Nanobody recognition of an ABM domain-containing protein from Gammaproteobacteria

The nanobody covered a surface of this ABM domain-containing protein built from helices, loops and strands, where methionines and valines lay among glutamines and charged residues. All structures and binding effects described here came from computation rather than measurement.

Target sequence: MAILELVTFKLAAGISNTEFLAENEKLNNWVKSQPGFEYRALAQAEDGSWTDTVFWQNMENASAAQQSFGEEPSLQGMMKVIDMESVKVDHQQIHTMQAPA

Starting nanobody: QVQLVESGGGLVQPGGSLRLSCAASRSASRFIAMGWYRQAPGKERESVASHFLAGGTKYADSVKGRFTISRDNAKNTVYLQMNSLKPEDTAVYYCTTFDSRTYKMSWGQGTQVTVSS

Co-folded model of the target and the binder:
């Protein structure tokens, strides 16, 4: 069953959007090669918090990617710029998904 | 469920040293981060040090050069070596983990560190 992974978070104190987006480029490069990866959108809300939405082919792929993320040396910088206490994650079953014709 | 057991807190004079230990009930390879937070009376909780699974570390500016975090994966234990302690380091210190599967933080019960002459 295809999965929508929804992660919300704030940046660590004193971290700029520019610093965070530099680390995000490394995450973009890494996620493209993860088994079952389909789509990713990173957005910022008006209150400054961030939402990372990722589409996976199944929950097994999503779970494996989450574990692999923590082991990836190139992504250590991302962990330093996020307020870990603020992180919330949810995995939702996708019932329908539409793209432009 | 993760259980975290801290030890090593206590009373010490300014300039002294303490070493905190925290053993986790699950394999350390599960945690993206293991680390320490602290909360002084009347203040908000703050991050002190973190040790990441891939080997990196992060420290609060107020403790850089004085505190050293290390990890023993075979014992699922994280350590905080605290040197040159100051009265402003007085706080309850909490062991924390950040789980790779749930992205949830877990917290120990805390250990008191008091720096007083």
């Amino acid at each position: 069953m295809a999965i929508l992974e929804l992660v919300t978070f704030k940046l660590a104190a004193g971290i700029s959007n520019t610093e965070f987006l530099a680390e995000n480029e490394k995450l973009n490069n890494w996620v493209k090669s993860q088994p079952g990866f389909e789509y990713r959108a990173l957005a910022q809300a008006e209150d400054g918090s961030w939402t990372d939405t990722v589409f996976w082919q199944n929950m097994e792929n999503a779970s494996a990617a989450q574990q692999s993320f923590g082991e990836e040396p190139s992504l250590q910088g991302m962990m330093k710029v996020i307020d870990m206490e603020s992180v919330k994650v949810d995995h939702q079953q996708i019932h329908t998904m539409q793209a432009p014709a | 469920q993760v259980q975290l057991v801290e030890s090593g807190g206590g009373l010490v004079q300014p300039g002294g040293s303490l070493r905190l230990s925290c053993a986790a009930s699950r394999s350390a390879s599960r945690f993206i981060a293991m680390g320490w937070y602290r909360q002084a009376p009347g203040k908000e909780r703050e991050s002190v040090a973190s040790h990441f699974l891939a080997g990196g570390t992060k420290y609060a500016d107020s403790v850089k050069g004085r505190f050293t975090i290390s990890r023993d994966n075979a014992k699922n234990t994280v350590y905080l070596q605290m040197n040159s302690l100051k009265p402003e380091d007085t706080a309850v210190y909490y062991c924390t983990t950040f789980d790779s599967r749930t992205y949830k933080m877990s917290w120990g019960q805390g250990t008191q560190v008091t720096v007083s002459s």

Numbering runs sequentially along each chain, not by an antibody convention. Each variant was compared with the best design up to that point, called the parent sequence.

1. In predicted binding, G55L + T102K was a large step backward from the parent sequence. G55 in CDR2 had only grazed target Q76, and T102 in CDR3 had only grazed target Q66 and V89. The variant could not be placed reliably on the target, and such sparse original contacts did not explain why.

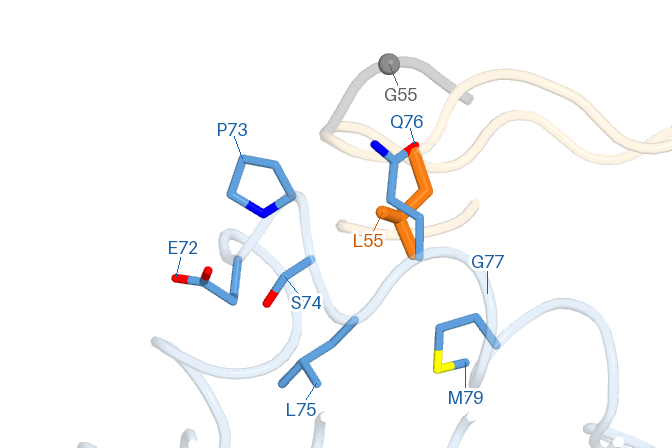
G55L overlaid on the parent pose near target P73, Q76 and M79, with the old side chain gray, the new one orange and target residues blue. These views use one predicted model apiece and draw its polar contacts as dashes; a bond that most other predictions lack is treated as absent in the text.

2. Introducing L53H + F98L brought a steep decline in predicted binding. L53 in CDR2 had rested against target G70 and E71, and F98 in CDR3 against target M79, M84 and V87. No dependable pose emerged. Both hydrophobic contacts may have suffered, but the pairing hid each mutation's share.

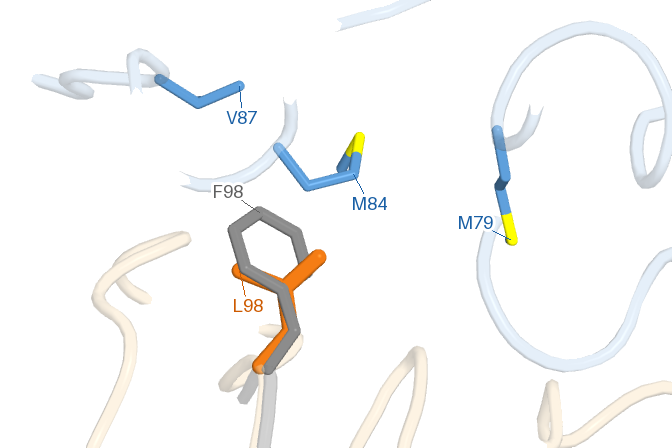
F98L beside target M79, M84 and V87.

3. Y103W made the nanobody bind the target better in the model. This CDR3 tyrosine had lain against target V7, Q66, V87 and V89. Tryptophan gave up V87 but reached F69 and hydrogen-bonded to the Q66 backbone, while binder F98 lost touch with target M79. The broad indole, with its NH donor, probably suited a hydrophobic patch edged by backbone. The mutation was carried forward.

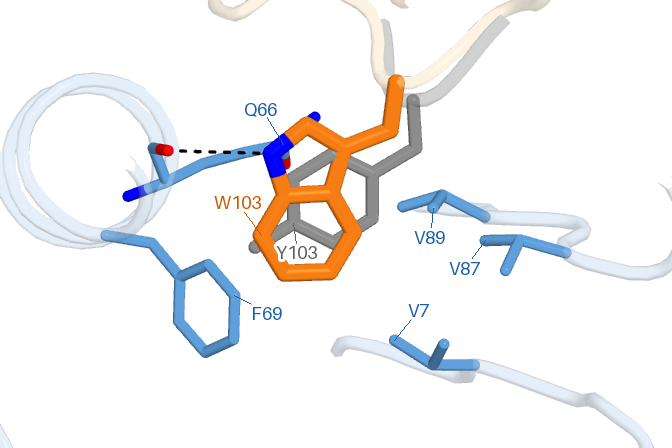
Y103W among target V7, Q66, F69, V87 and V89.

4. With A33F in place, the target was predicted to be engaged less well than by the parent sequence. Alanine and phenylalanine at this CDR1 position both touched target M84, but binder F52 and M105 lost their contacts with that methionine. The ring seemed to crowd out its neighbours, although binder W103 gained target V87.

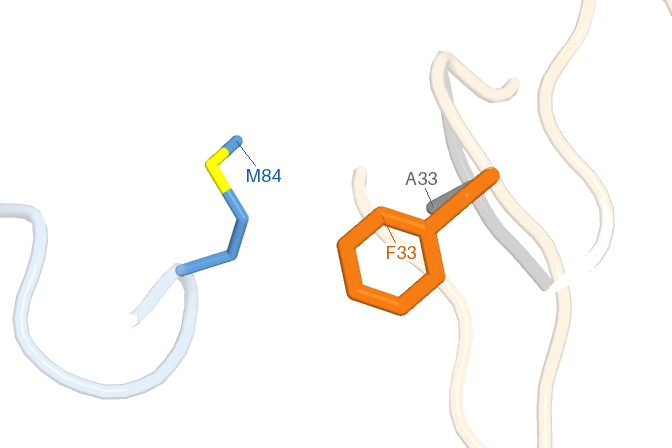
A33F beside target M84.

5. By the model's reckoning, G56S + S100N gave a stronger binder than the parent sequence. In CDR2, the backbone hydrogen bond from G56 to target Q76 disappeared, leaving serine only brushing Q76 and K80. In CDR3, S100 had skimmed target Q66 and Q67, whereas asparagine packed against Q67 and hydrogen-bonded to its backbone. The amide was a plausible, though not isolated, source of the gain. Both mutations were kept.

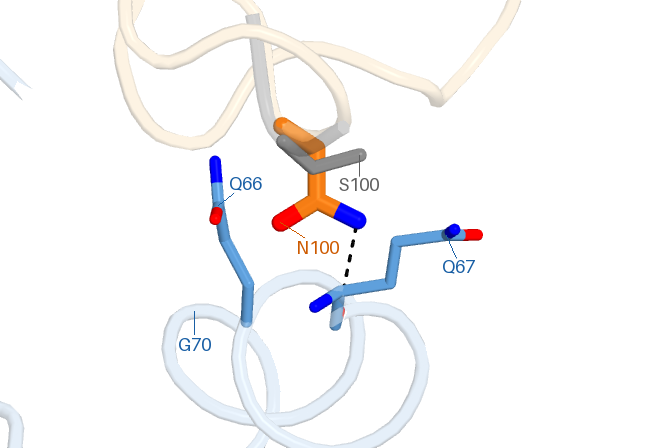
S100N near target Q66, Q67 and G70.

6. L53K likely made the nanobody a looser binder than the parent sequence. Leucine had packed against target G70 and E71; lysine formed a salt bridge with E71 but left G70. Charged groups give up favourable hydration when they pair, so the bridge may not have repaid the lost packing.

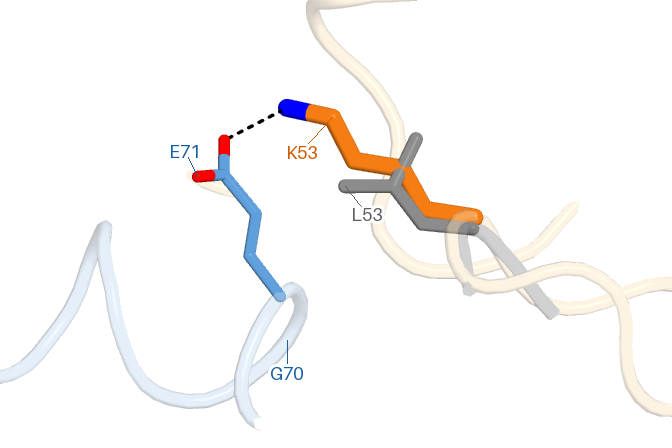
L53K beside target G70 and E71.

7. For modelled binding, F98W was a step back from the parent sequence. Tryptophan met the same target residues as phenylalanine, M84 and V87, and binder S56 gained a hydrogen bond to target Q76. These contacts did not account for the decline, though the larger ring may have fitted less comfortably.

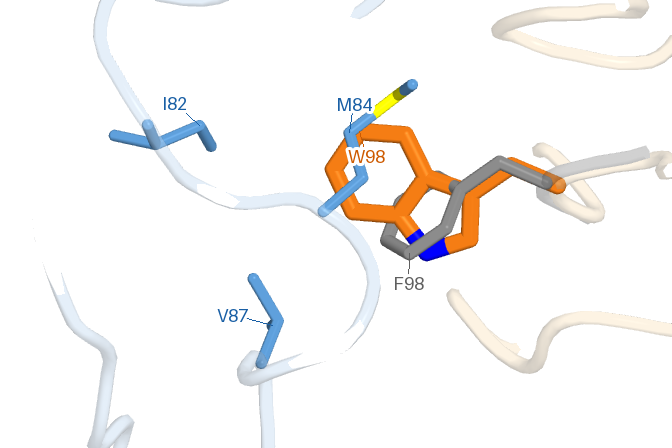
F98W near target I82, M84 and V87.

8. With N100P came a sharp fall in predicted binding. Asparagine had packed against target Q67 and bonded to its backbone, while the proline variant had no trustworthy pose. Proline cannot donate a hydrogen bond and restricts the main chain, and either property could have disturbed CDR3.

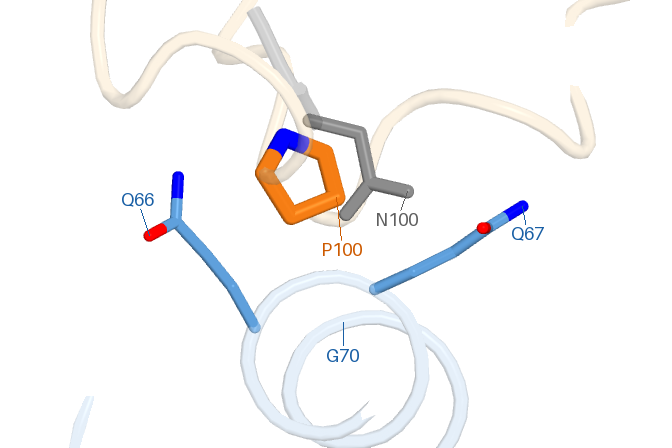
N100P near target Q66, Q67 and G70.

9. N100T made the nanobody bind far worse, according to the calculation. Threonine traded target Q67 for hydrogen bonds with Q66 and packing against F69 and G70. Binder I32, F98 and W103 each picked up a contact, but L53 lost target E71, and W103 lost target V7 and its bond to the Q66 backbone. Branching close to the main chain may have shifted the loop unfavourably.

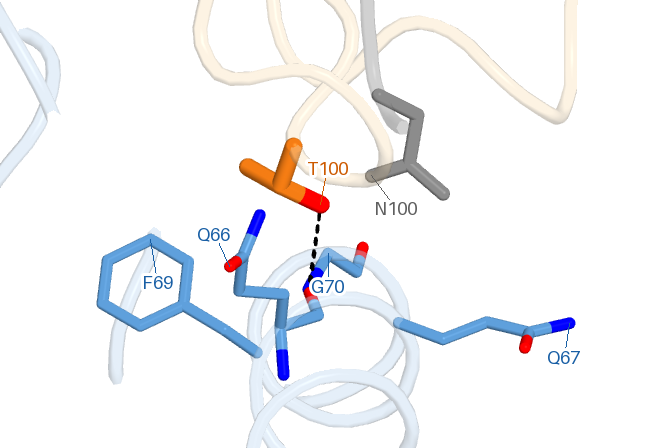
N100T among target Q66, Q67, F69 and G70.

10. With N100F present, modelled engagement of the target was much poorer than for the parent sequence. No convincing pose was found. The rigid ring could not reproduce asparagine's side-chain hydrogen bonding and was perhaps ill suited to the polar surroundings of target Q67.

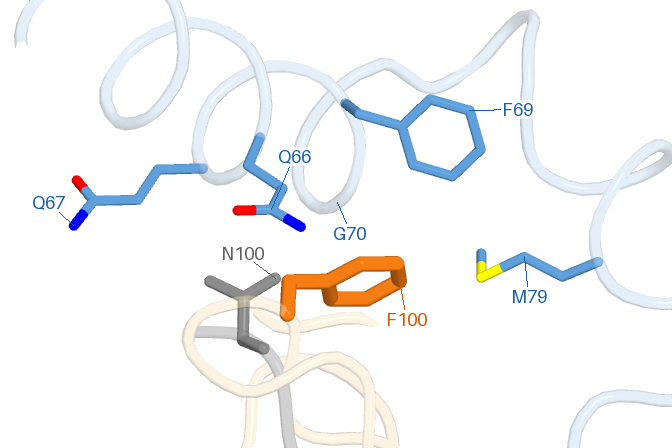
N100F near target Q66, Q67, F69, G70 and M79.

11. The model judged A54L + N100R a stronger binder than the parent sequence. In CDR2, A54 had touched only target Q76, whereas leucine also reached E71 and P73. Arginine preserved the hydrogen bond to the target Q67 backbone and added packing and a salt bridge with E71, while binder W103 regained target V87. Either longer side chain could have contributed, and both were carried forward.

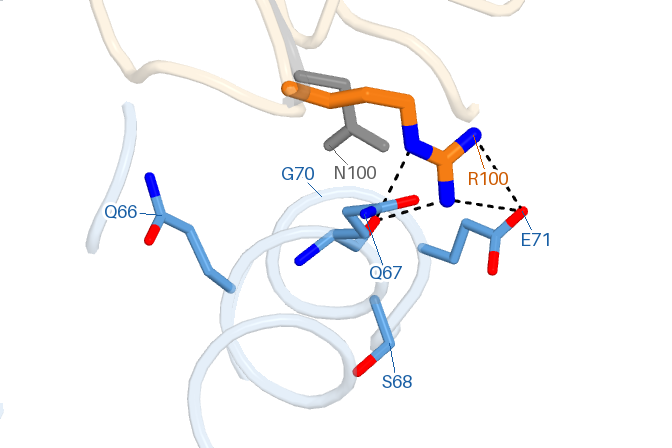
N100R near target Q66, Q67, S68, G70 and E71.

12. R100Q + W103R likely left the nanobody a far looser binder than the parent sequence. R100 had linked target Q67 and E71, and W103 had covered target V7, Q66, F69, V87 and V89. The variant lacked a reliable pose. Removing a salt bridge and bringing charge to a hydrophobic patch could each have been costly.

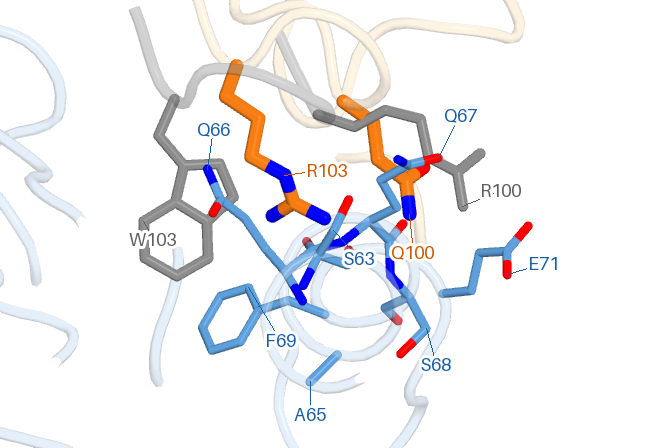
W103R + R100Q overlaid on the parent pose near target Q66, Q67, F69 and E71.

13. In terms of predicted binding, A33I + M105P was a major setback from the parent sequence. Isoleucine still touched target M84, but proline in CDR3 kept only E85 of methionine's two partners, M84 and E85. Binder F52 also lost target M84, W103 lost V7, and T57 lost its backbone hydrogen bond to K80. Disrupted packing around M84 may have spread across the interface.

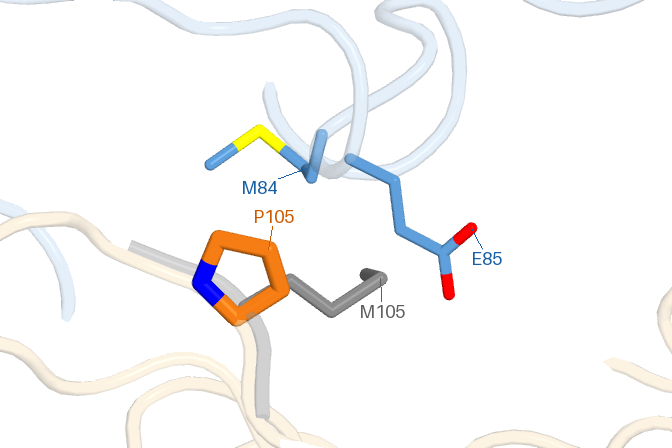
M105P beside target M84 and E85.

14. Introducing F98L alone produced a large decline in computed binding. Leucine retained target M84 but not V87, and binder W103 lost target V7, V89 and its hydrogen bond to the Q66 backbone. Since tryptophan had also fared worse, phenylalanine appeared to be the size that both filled this site and supported W103.

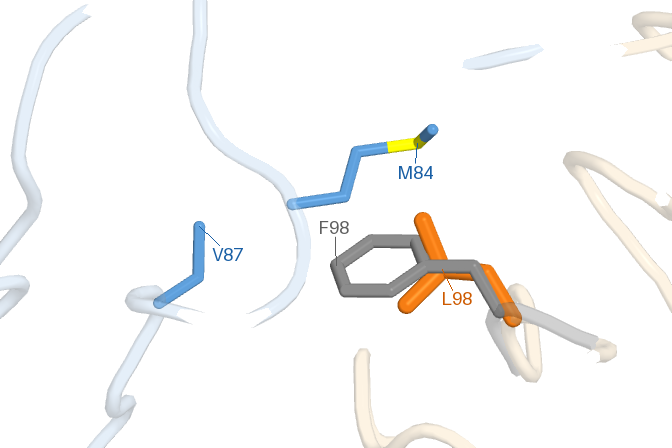
F98L beside target M84 and V87.

15. I32G + S56G was predicted to make the nanobody bind far worse. I32 in CDR1 had packed against target G70 and M79, while S56 had hardly met target Q76 and K80. The variant could not be positioned with confidence. Earlier designs had accommodated G56, so suspicion fell on I32G, though it was never tested alone.

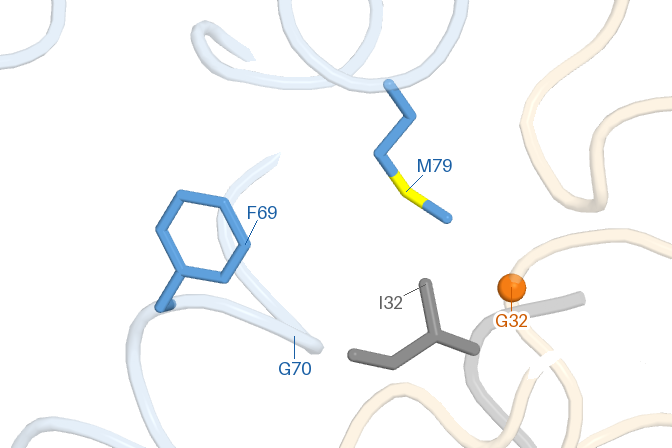
I32G near target F69, G70 and M79.

16. With only A33I in place, the target was engaged far worse in the model than by the parent sequence. Isoleucine touched target M84 as alanine had, but binder F52 lost M84 and W103 lost target V87. Every enlargement of residue 33 had separated F52 from M84, suggesting that alanine served by leaving room.

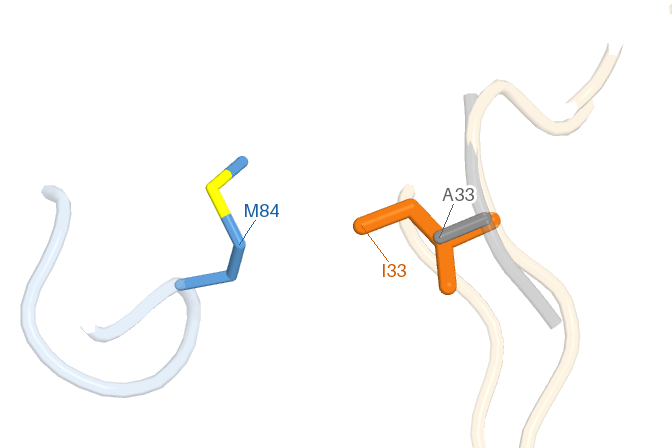
A33I beside target M84.

The best design overall was variant 11, which carried A54L + G56S + S100R + Y103W. It had a confidently modelled interface and was predicted to bind far better than the starting nanobody.

Final sequence: QVQLVESGGGLVQPGGSLRLSCAASRSASRFIAMGWYRQAPGKERESVASHFLLGSTKYADSVKGRFTISRDNAKNTVYLQMNSLKPEDTAVYYCTTFDRRTWKMSWGQGTQVTVSS

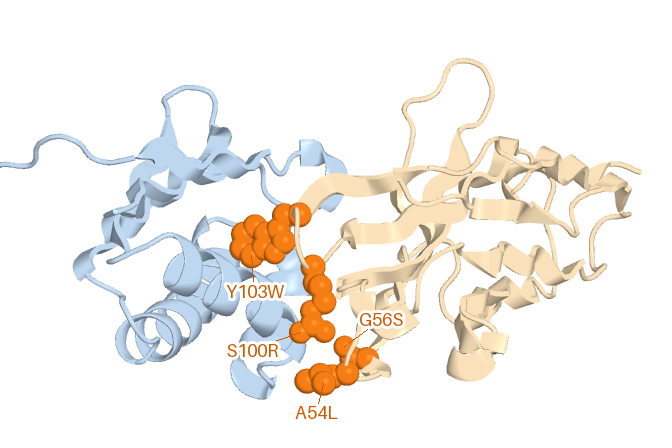
The final complex, with the target pale blue, the binder pale orange and the side chains that differ from the start as orange spheres.

The predictions favored a hydrophobic centre with polar contacts around it. Binder W103 spanned target V7, F69, V87 and V89 and bonded to the Q66 backbone, while I32, F52, F98 and M105 covered target M79 and M84 between them. This centre preferred tryptophan at binder position 103, phenylalanine at 98 and a small residue at 33. At the edge, the best design placed leucines at 53 and 54 against target E71, and a long, positive hydrogen-bond donor at 100 between target Q67 and E71. Binder R45 paired with target E85, and K58 bonded to the target K80 backbone. The changes to avoid were bulk at 33, leucine or tryptophan at 98, lysine at 53, and proline, threonine or phenylalanine at 100.